# A helical minibinder against a Rhizobium DUF995 protein

The starting design was a 90-residue minibinder that laid three of its helices across the strands and loops of its target, a DUF995 domain-containing protein from Rhizobium. Every structure and outcome described here was computed, and none was measured in the laboratory.

Target sequence: MKTITVSGCMMLAFVSGAYAATLTGEQLKSELVGHTIHWKSKSGSGITIYKEDGKIEATVDGDKNSYTGSWRIKGSQMCEKFAKEACATINSLGGKSYSKKGGTLTVE

Starting binder sequence: QIKKDEVDFDNREDVLKYLKSLGIDEKTIDKDVEFIAKRLKELLKKKDYEEFAFLFYLVSGLMEKEARKKLFSLLGGKAGYYYLAYIANN

Predicted structure:
Amino acid sequence: MKTITVSGCMMLAFVSGAYAATLTGEQLKSELVGHTIHWKSKSGSGITIYKEDGKIEATVDGDKNSYTGSWRIKGSQMCEKFAKEACATINSLGGKSYSKKGGTLTVE
Amino acid sequence: QIKKDEVDFDNREDVLKYLKSLGIDEKTIDKDVEFIAKRLKELLKKKDYEEFAFLFYLVSGLMEKEARKKLFSLLGGKAGYYYLAYIANN
């Protein structure tokens, strides 16, 4: 554990584990890429896989089709492109649970 | 008529008022799947993909599982694709 608490408390900001923490780009890759992710929103739910090759495979519950998109990491944002690219930060809720604008994610 | 800009879409009552202004009633939504699909197909034909995805997002959130399955089946094709694009943006 680092003992450094800097004037202005930058290290406290890094150790702000009492709050949901935004994933870094490295954490986005290590924690989400290659994993099966169950997403849930007010309007529906489904599955997303960010594949190692930069492609997304996604399904929506109730839809028999599977959809392909692409992803890239931009700073601390996961960017998804199906018809149009959109980027968002993702916050850890602890364990295998995460939040993003509009919903939640659970890693299998 | 209620405009999209005037609705707080995190407010259930506003959403229901908006849908009702389009002829979509929450109490019959699971029975009106074919009517709703027709409205959504009209938006796809007009290439109004943002409005399509928005309306699809709202109605699918109110439908029971069986009704939602029927809606996807009737829309076919790329309905889920535009829906996923909308979710990623919102």

Helix 5 covered a largely hydrophobic patch, with binder L84 against target W39, A58, V60, Y67 and F82, and binder Y81, Y83 and I87 around it. Helix 3 met the target loop carrying S43, next to a salt bridge between binder D10 and target K42. From helix 4, K69 and F72 rested on the target's V60 to D63 stretch.

Each round mutated the reference, meaning the best binder up to that point, and was judged against it.

## Helices 4 and 5 against the target loops

Round 1 tried F72R, and predicted affinity was lower. The phenylalanine had lain against target V60 and D63, whereas the arginine variant could not be placed reliably. Arginine might in principle pair with that aspartate, but the result suggests that a flat, nonpolar cover over the valine mattered more.

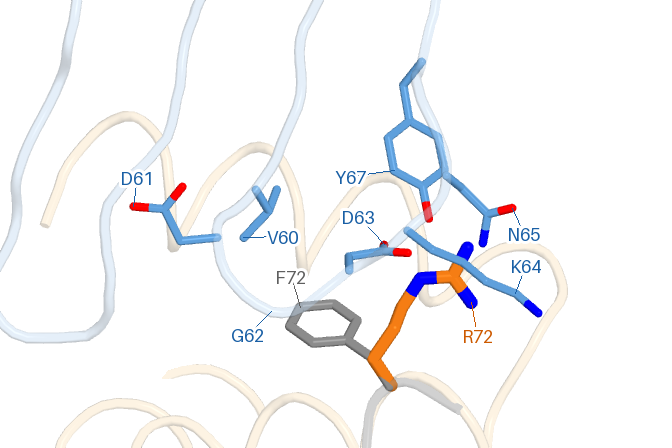
F72R laid onto the earlier pose, with the old side chain gray, the new one orange, and target residues including V60 and D63 blue. Dashes in these pictures mark polar contacts in a single prediction; the text follows the consensus of the predictions, so the two can differ.

A85L, in round 2, made a far poorer predicted binder. The alanine on helix 5 had only grazed target F82 and A83, and with leucine there was no dependable model of the complex. A branched side chain may fit badly at this edge of the patch. The starting design remained the reference.

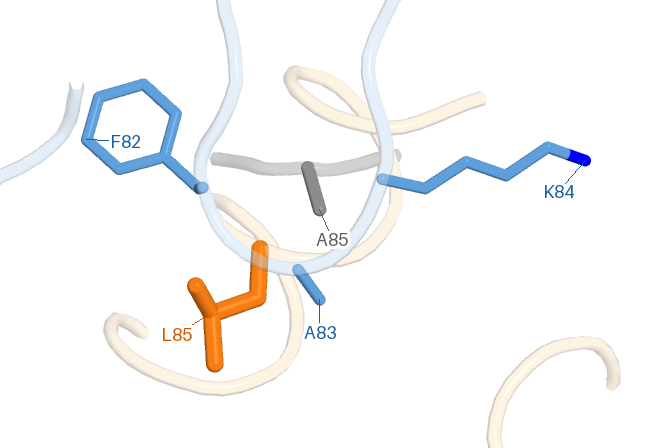
A85L superimposed on the earlier pose beside target F82, A83 and K84.

## Around the target's S43 loop

Round 3 combined F9P and G61T, and computed binding went up sharply. Binder position 9, in a loop, made no persistent target contact as either residue. G61 had formed a main-chain hydrogen bond with target S43; the threonine instead packed against target K42 and S43, and binder G77 gained a backbone hydrogen bond to target Y67. Threonine plausibly added contact surface and proline may have stiffened its loop, but their contributions were not separated. Both were carried forward.

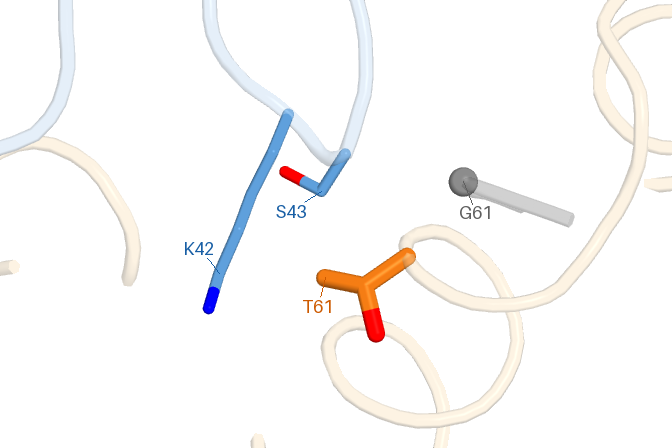
G61T next to target K42 and S43.

With Y83Q in round 4, the modelled interaction got much weaker. The tyrosine had hydrogen-bonded to target S43 and to the backbone of S43 and G44, while leaning on target S43 and V60. The glutamine variant found no convincing placement. An amide can make hydrogen bonds, but it probably could not replace a rigid ring spanning the loop and the hydrophobic patch.

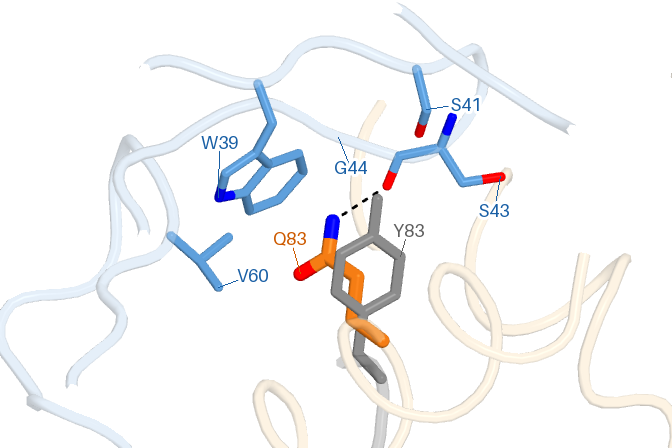
Y83Q among target W39, S41, S43, G44 and V60.

Round 5 paired T61I with F72R and was far inferior by the score. In the reference, T61 touched target K42 and S43, and F72 covered target V60, G62 and D63; the variant's position was too uncertain to assign contacts. F72R had already been unfavorable alone, making it the likelier cause, although this pair could not reveal the effect of isoleucine.

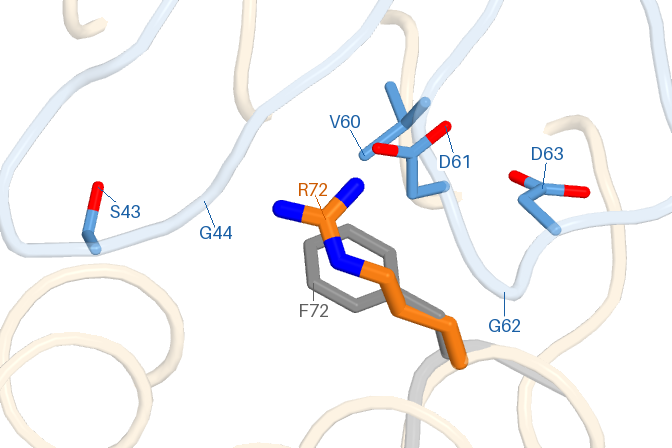
F72R overlaid on the earlier pose near target S43, V60, G62 and D63.

## Helix 3 behind the contact surface

Predicted affinity was higher in round 6, with F56L. Neither residue held a lasting contact with the target. Elsewhere, binder Y83 picked up packing against target W39, while binder T61 lost its contact with target S43. The smaller side chain may have let the helices settle differently, but the contacts offer no direct explanation. F56L joined F9P and G61T in the reference.

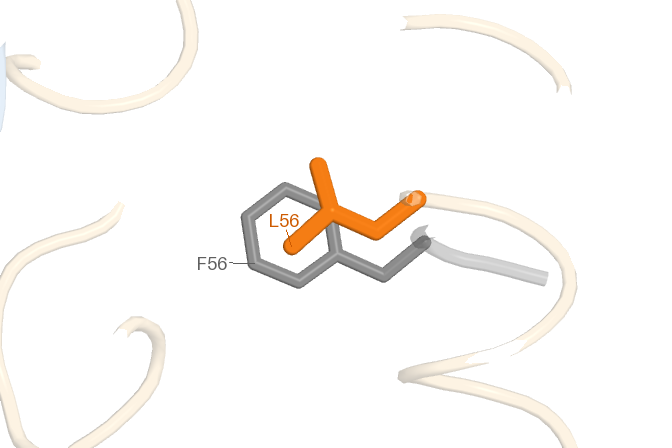
F56L, with no target residue near enough to be drawn.

## Helix 4 and the C-terminal end

K69N and N90W came together in round 7, and computed binding went down steeply. The lysine had lain along target D61 and G62, but asparagine reached only G62. At the binder's terminus, a glancing contact with target K101 became tryptophan packing on target S41, K101 and G102, with a backbone hydrogen bond to K101. Meanwhile binder R68 let go of target S43, and binder F72 and S73 of target G62. The new terminal contacts apparently did not repay a looser helix 4.

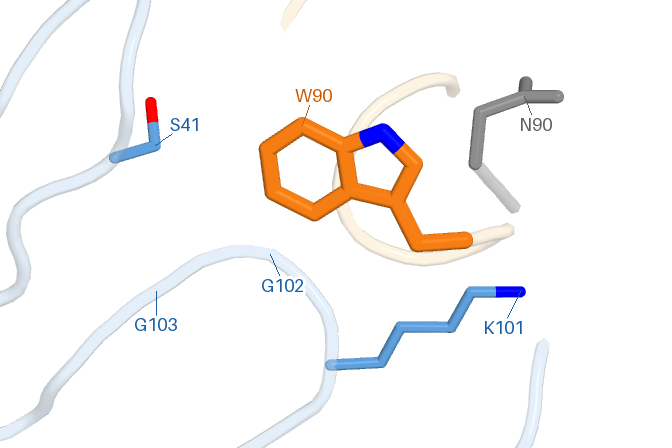
N90W beside target S41, K101, G102 and G103.

Round 8, R68Q with A88M, gave a much poorer predicted binder. The arginine had rested on target S43 and G44, and glutamine kept neither contact. Methionine reached target W39 and F82, where alanine had merely brushed target E80 and A86. The binder shifted, bringing its I87 to target S41 and S43 but taking its S60, T61 and K69 off their partners. Added bulk, the missing arginine or both could have displaced it.

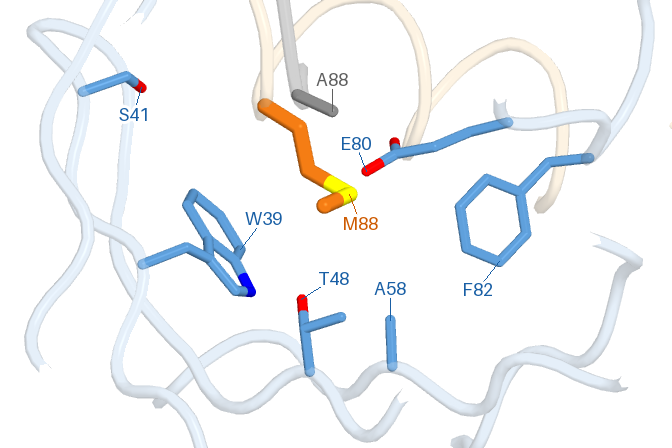
A88M near target W39, E80 and F82, with the old binder laid onto the new pose.

## Helices 4 and 5 and the loop between them

The modelled interaction became far weaker with G77N in round 9. The glycine backbone had hydrogen-bonded to target N65 and Y67, and the variant had no trustworthy docking arrangement. Glycine permits close approaches and backbone angles that are difficult for other residues, and this loop probably relied on that freedom.

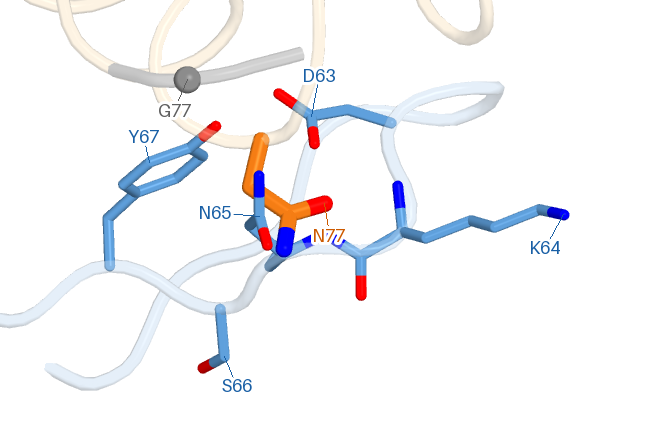
G77N placed on the earlier pose alongside target D63 through Y67.

In round 10, R68M plus A85M was inferior by the score. Methionine at binder position 68 gave up the arginine's contacts with target S43 and G44. At binder position 85, it extended the alanine's faint contact into packing on target F82 and K84, and binder E50 gained a salt bridge to that lysine. However, backbone hydrogen bonds from binder S73 to target G62 and binder G77 to target N65 disappeared. Gains on one side seem to have been outweighed by losses on the other.

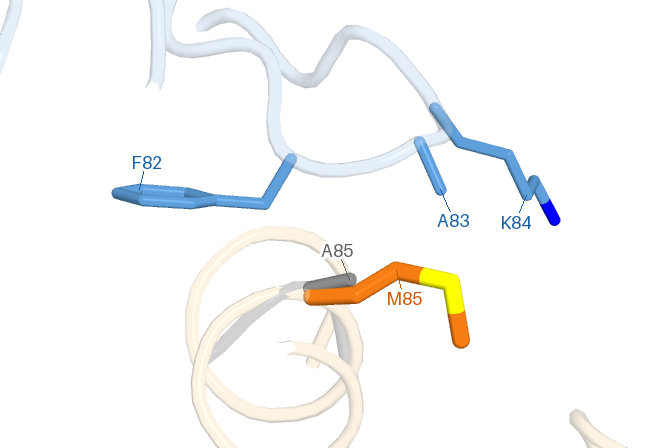
A85M with target F82, A83 and K84.

Round 11 introduced K69R and A79I; predicted affinity was much lower. K69 had packed against target D61 and G62, and A79 had just skimmed target Y67. No reliable complex emerged for the variant. Since the positive charge was preserved, shape is the more plausible problem, whether from the broad guanidinium group or from a branched residue early in helix 5.

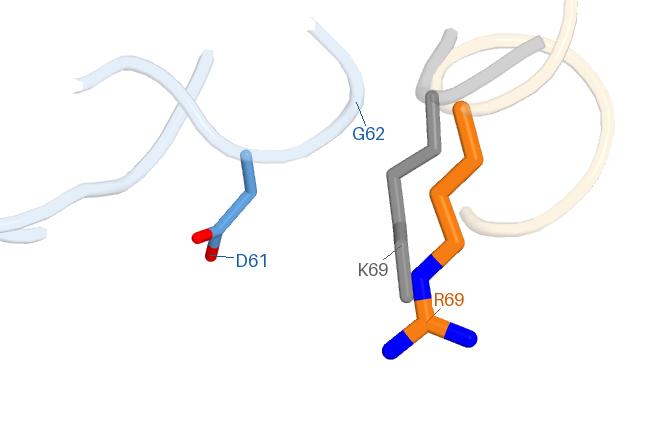
K69R laid over the earlier pose at target D61 and G62.

## The hydrophobic patch and its rim

Y83M with N89Y, in round 12, sent computed binding far down. Methionine still touched target S43 but lacked the tyrosine's hydrogen bonds and its packing on target W39 and V60. Binder position 89 traded target A86 for K84, and binder G80 lost its backbone hydrogen bond to target Y67. Given Y83Q, removal of the binder's Y83 could account for much of this, though N89Y was not tested alone.

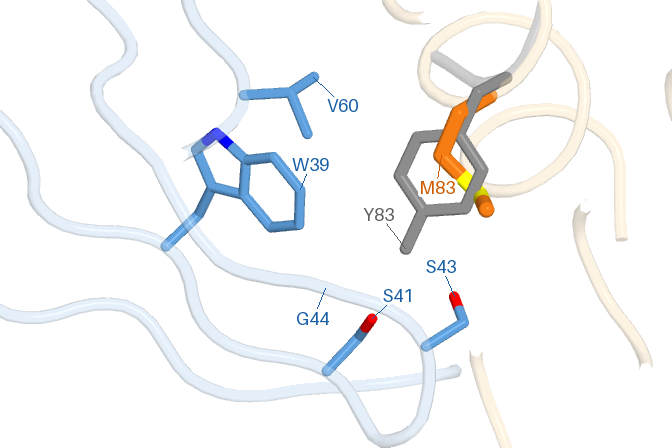
Y83M surrounded by target W39, S43, G44 and V60.

Round 13 brought T61Y and F72E, which made a far poorer predicted binder. The threonine had contacted target K42, and the phenylalanine target V60, G62 and D63; the variant could not be positioned with confidence. Glutamate would remove the nonpolar cover and put a negative charge near target D63, while tyrosine may have been too large beside the target's S43 loop.

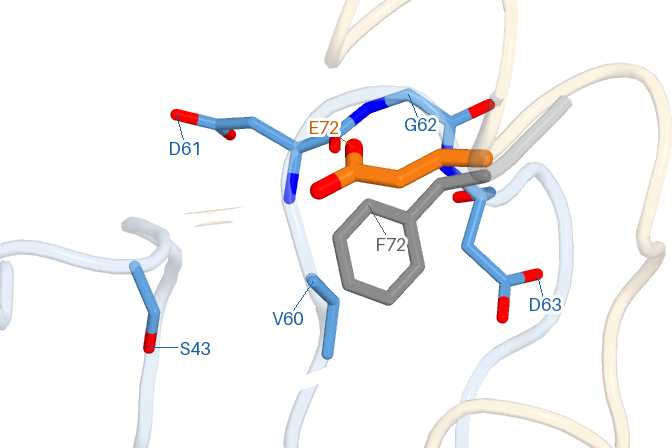
F72E superposed on the earlier pose, facing target V60, G62 and D63.

The K78T and G80Y pair of round 14 was greatly inferior by the score. K78 had only marginal contact with target Y67, but the backbone of binder G80 had hydrogen-bonded to target D63 and Y67. The variant's placement was unresolved. Where the main chain comes so close to the target, an aromatic ring probably has no room, although K78T may also have contributed.

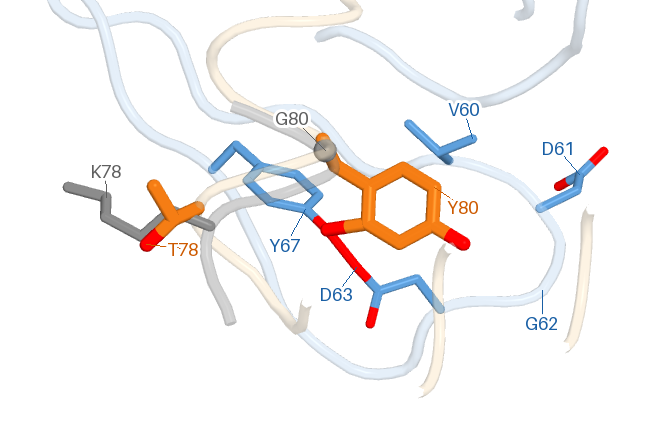
G80Y and K78T near target V60, D63 and Y67.

In round 15, Y83H and A88Y left the modelled interaction much weaker. Histidine retained none of the original tyrosine's contacts. The new tyrosine went well beyond the alanine's light touch, packing on target W39, E80 and K100 and hydrogen-bonding to target Y50, E80 and K100. Yet the binder moved, and its S60, T61 and R68 lost their packing on target K42 and S43. A similar shift had accompanied A88M, which hints that bulk here pushes the binder out of position.

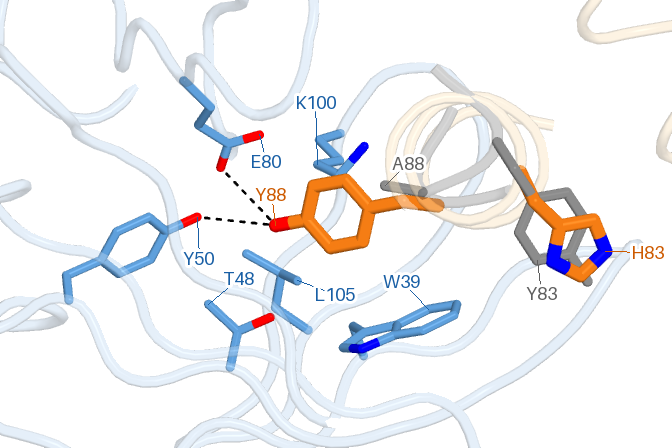
A88Y and Y83H with target W39, Y50, E80 and K100, the old binder overlaid on the new pose.

## Side chains facing target K42 and S43

Round 16 tested T61I with N90Q, and predicted affinity was essentially unchanged. Isoleucine kept the threonine's contact with target K42 and added target S43, while glutamine, like asparagine, scarcely reached target K101. Binder R68 gained a hydrogen bond to the backbone of target S43. Either beta-branched residue thus seemed acceptable at binder position 61, which points further to F72R as the trouble in round 5. Neither mutation was carried forward.

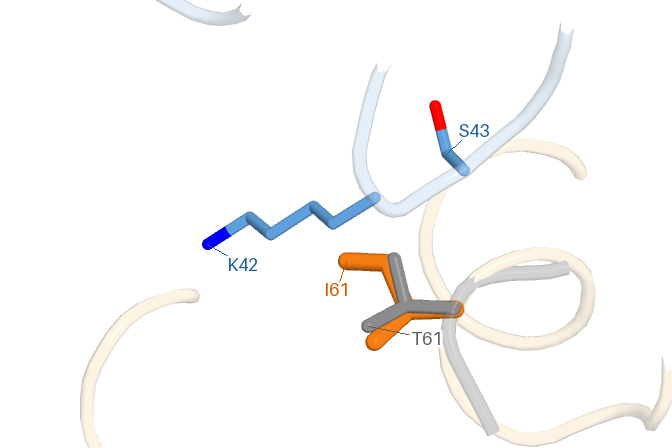
T61I against target K42 and S43.

Computed binding dropped a long way with Y83V in round 17. The tyrosine had linked target W39 and V60 to target S43 and G44, and the valine variant yielded no credible pose. Valine is hydrophobic but short, with no hydroxyl. Together with the glutamine, methionine and histidine variants, this suggests that the site needs reach, aromatic surface and hydrogen bonding in one residue.

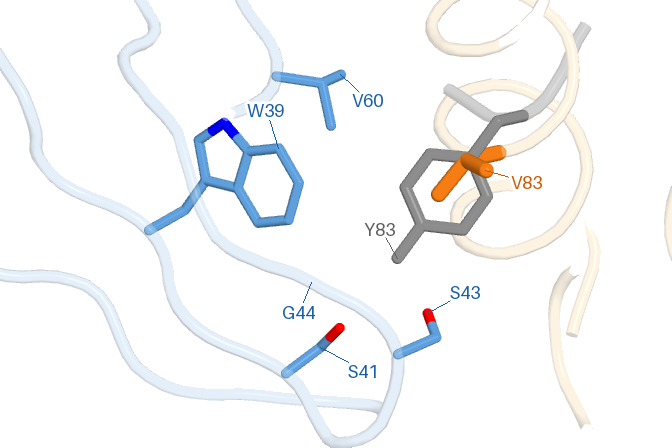
Y83V amid target W39, S41, S43, G44 and V60.

## The interface as a whole

The best design was the round 6 variant, carrying F9P, F56L and G61T. It was far superior to the start by the score, and its interface was predicted with confidence.

Final binder sequence: QIKKDEVDPDNREDVLKYLKSLGIDEKTIDKDVEFIAKRLKELLKKKDYEEFAFLLYLVSTLMEKEARKKLFSLLGGKAGYYYLAYIANN

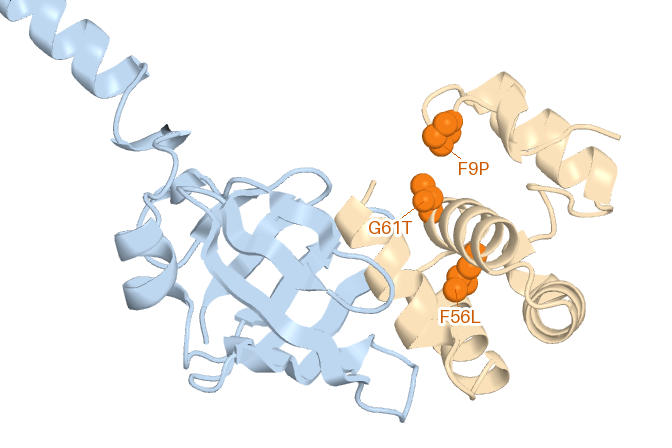
The final complex, with the target pale blue, the binder pale orange, and the side chains from F9P, F56L and G61T as orange spheres.

The predictions favor a binder that covers target W39, V60, Y67 and F82 with aromatic and aliphatic side chains, here Y81, Y83, L84 and I87. Tyrosine is preferred at binder position 83, where it also hydrogen-bonds to the target's S43 loop. That loop is further held by binder D10, Y57, S60 and R68, with threonine or isoleucine at position 61. Along target V60 to D63, the models favor a nonpolar ring at binder position 72 with K69 beside it, and glycines at 77 and 80 that let the binder's backbone bond to the target. Away from the contact surface they prefer leucine at 56, while proline at 9 is supported only together with G61T.

They disfavor charge at binder position 72, any tested replacement of Y83, and added bulk at 77 or 85. Larger residues at 79, 80 and 88 also look risky, though these were tried only in pairs. New contacts at the rim did not raise predicted affinity when they came with a loss of hold on the target's loops.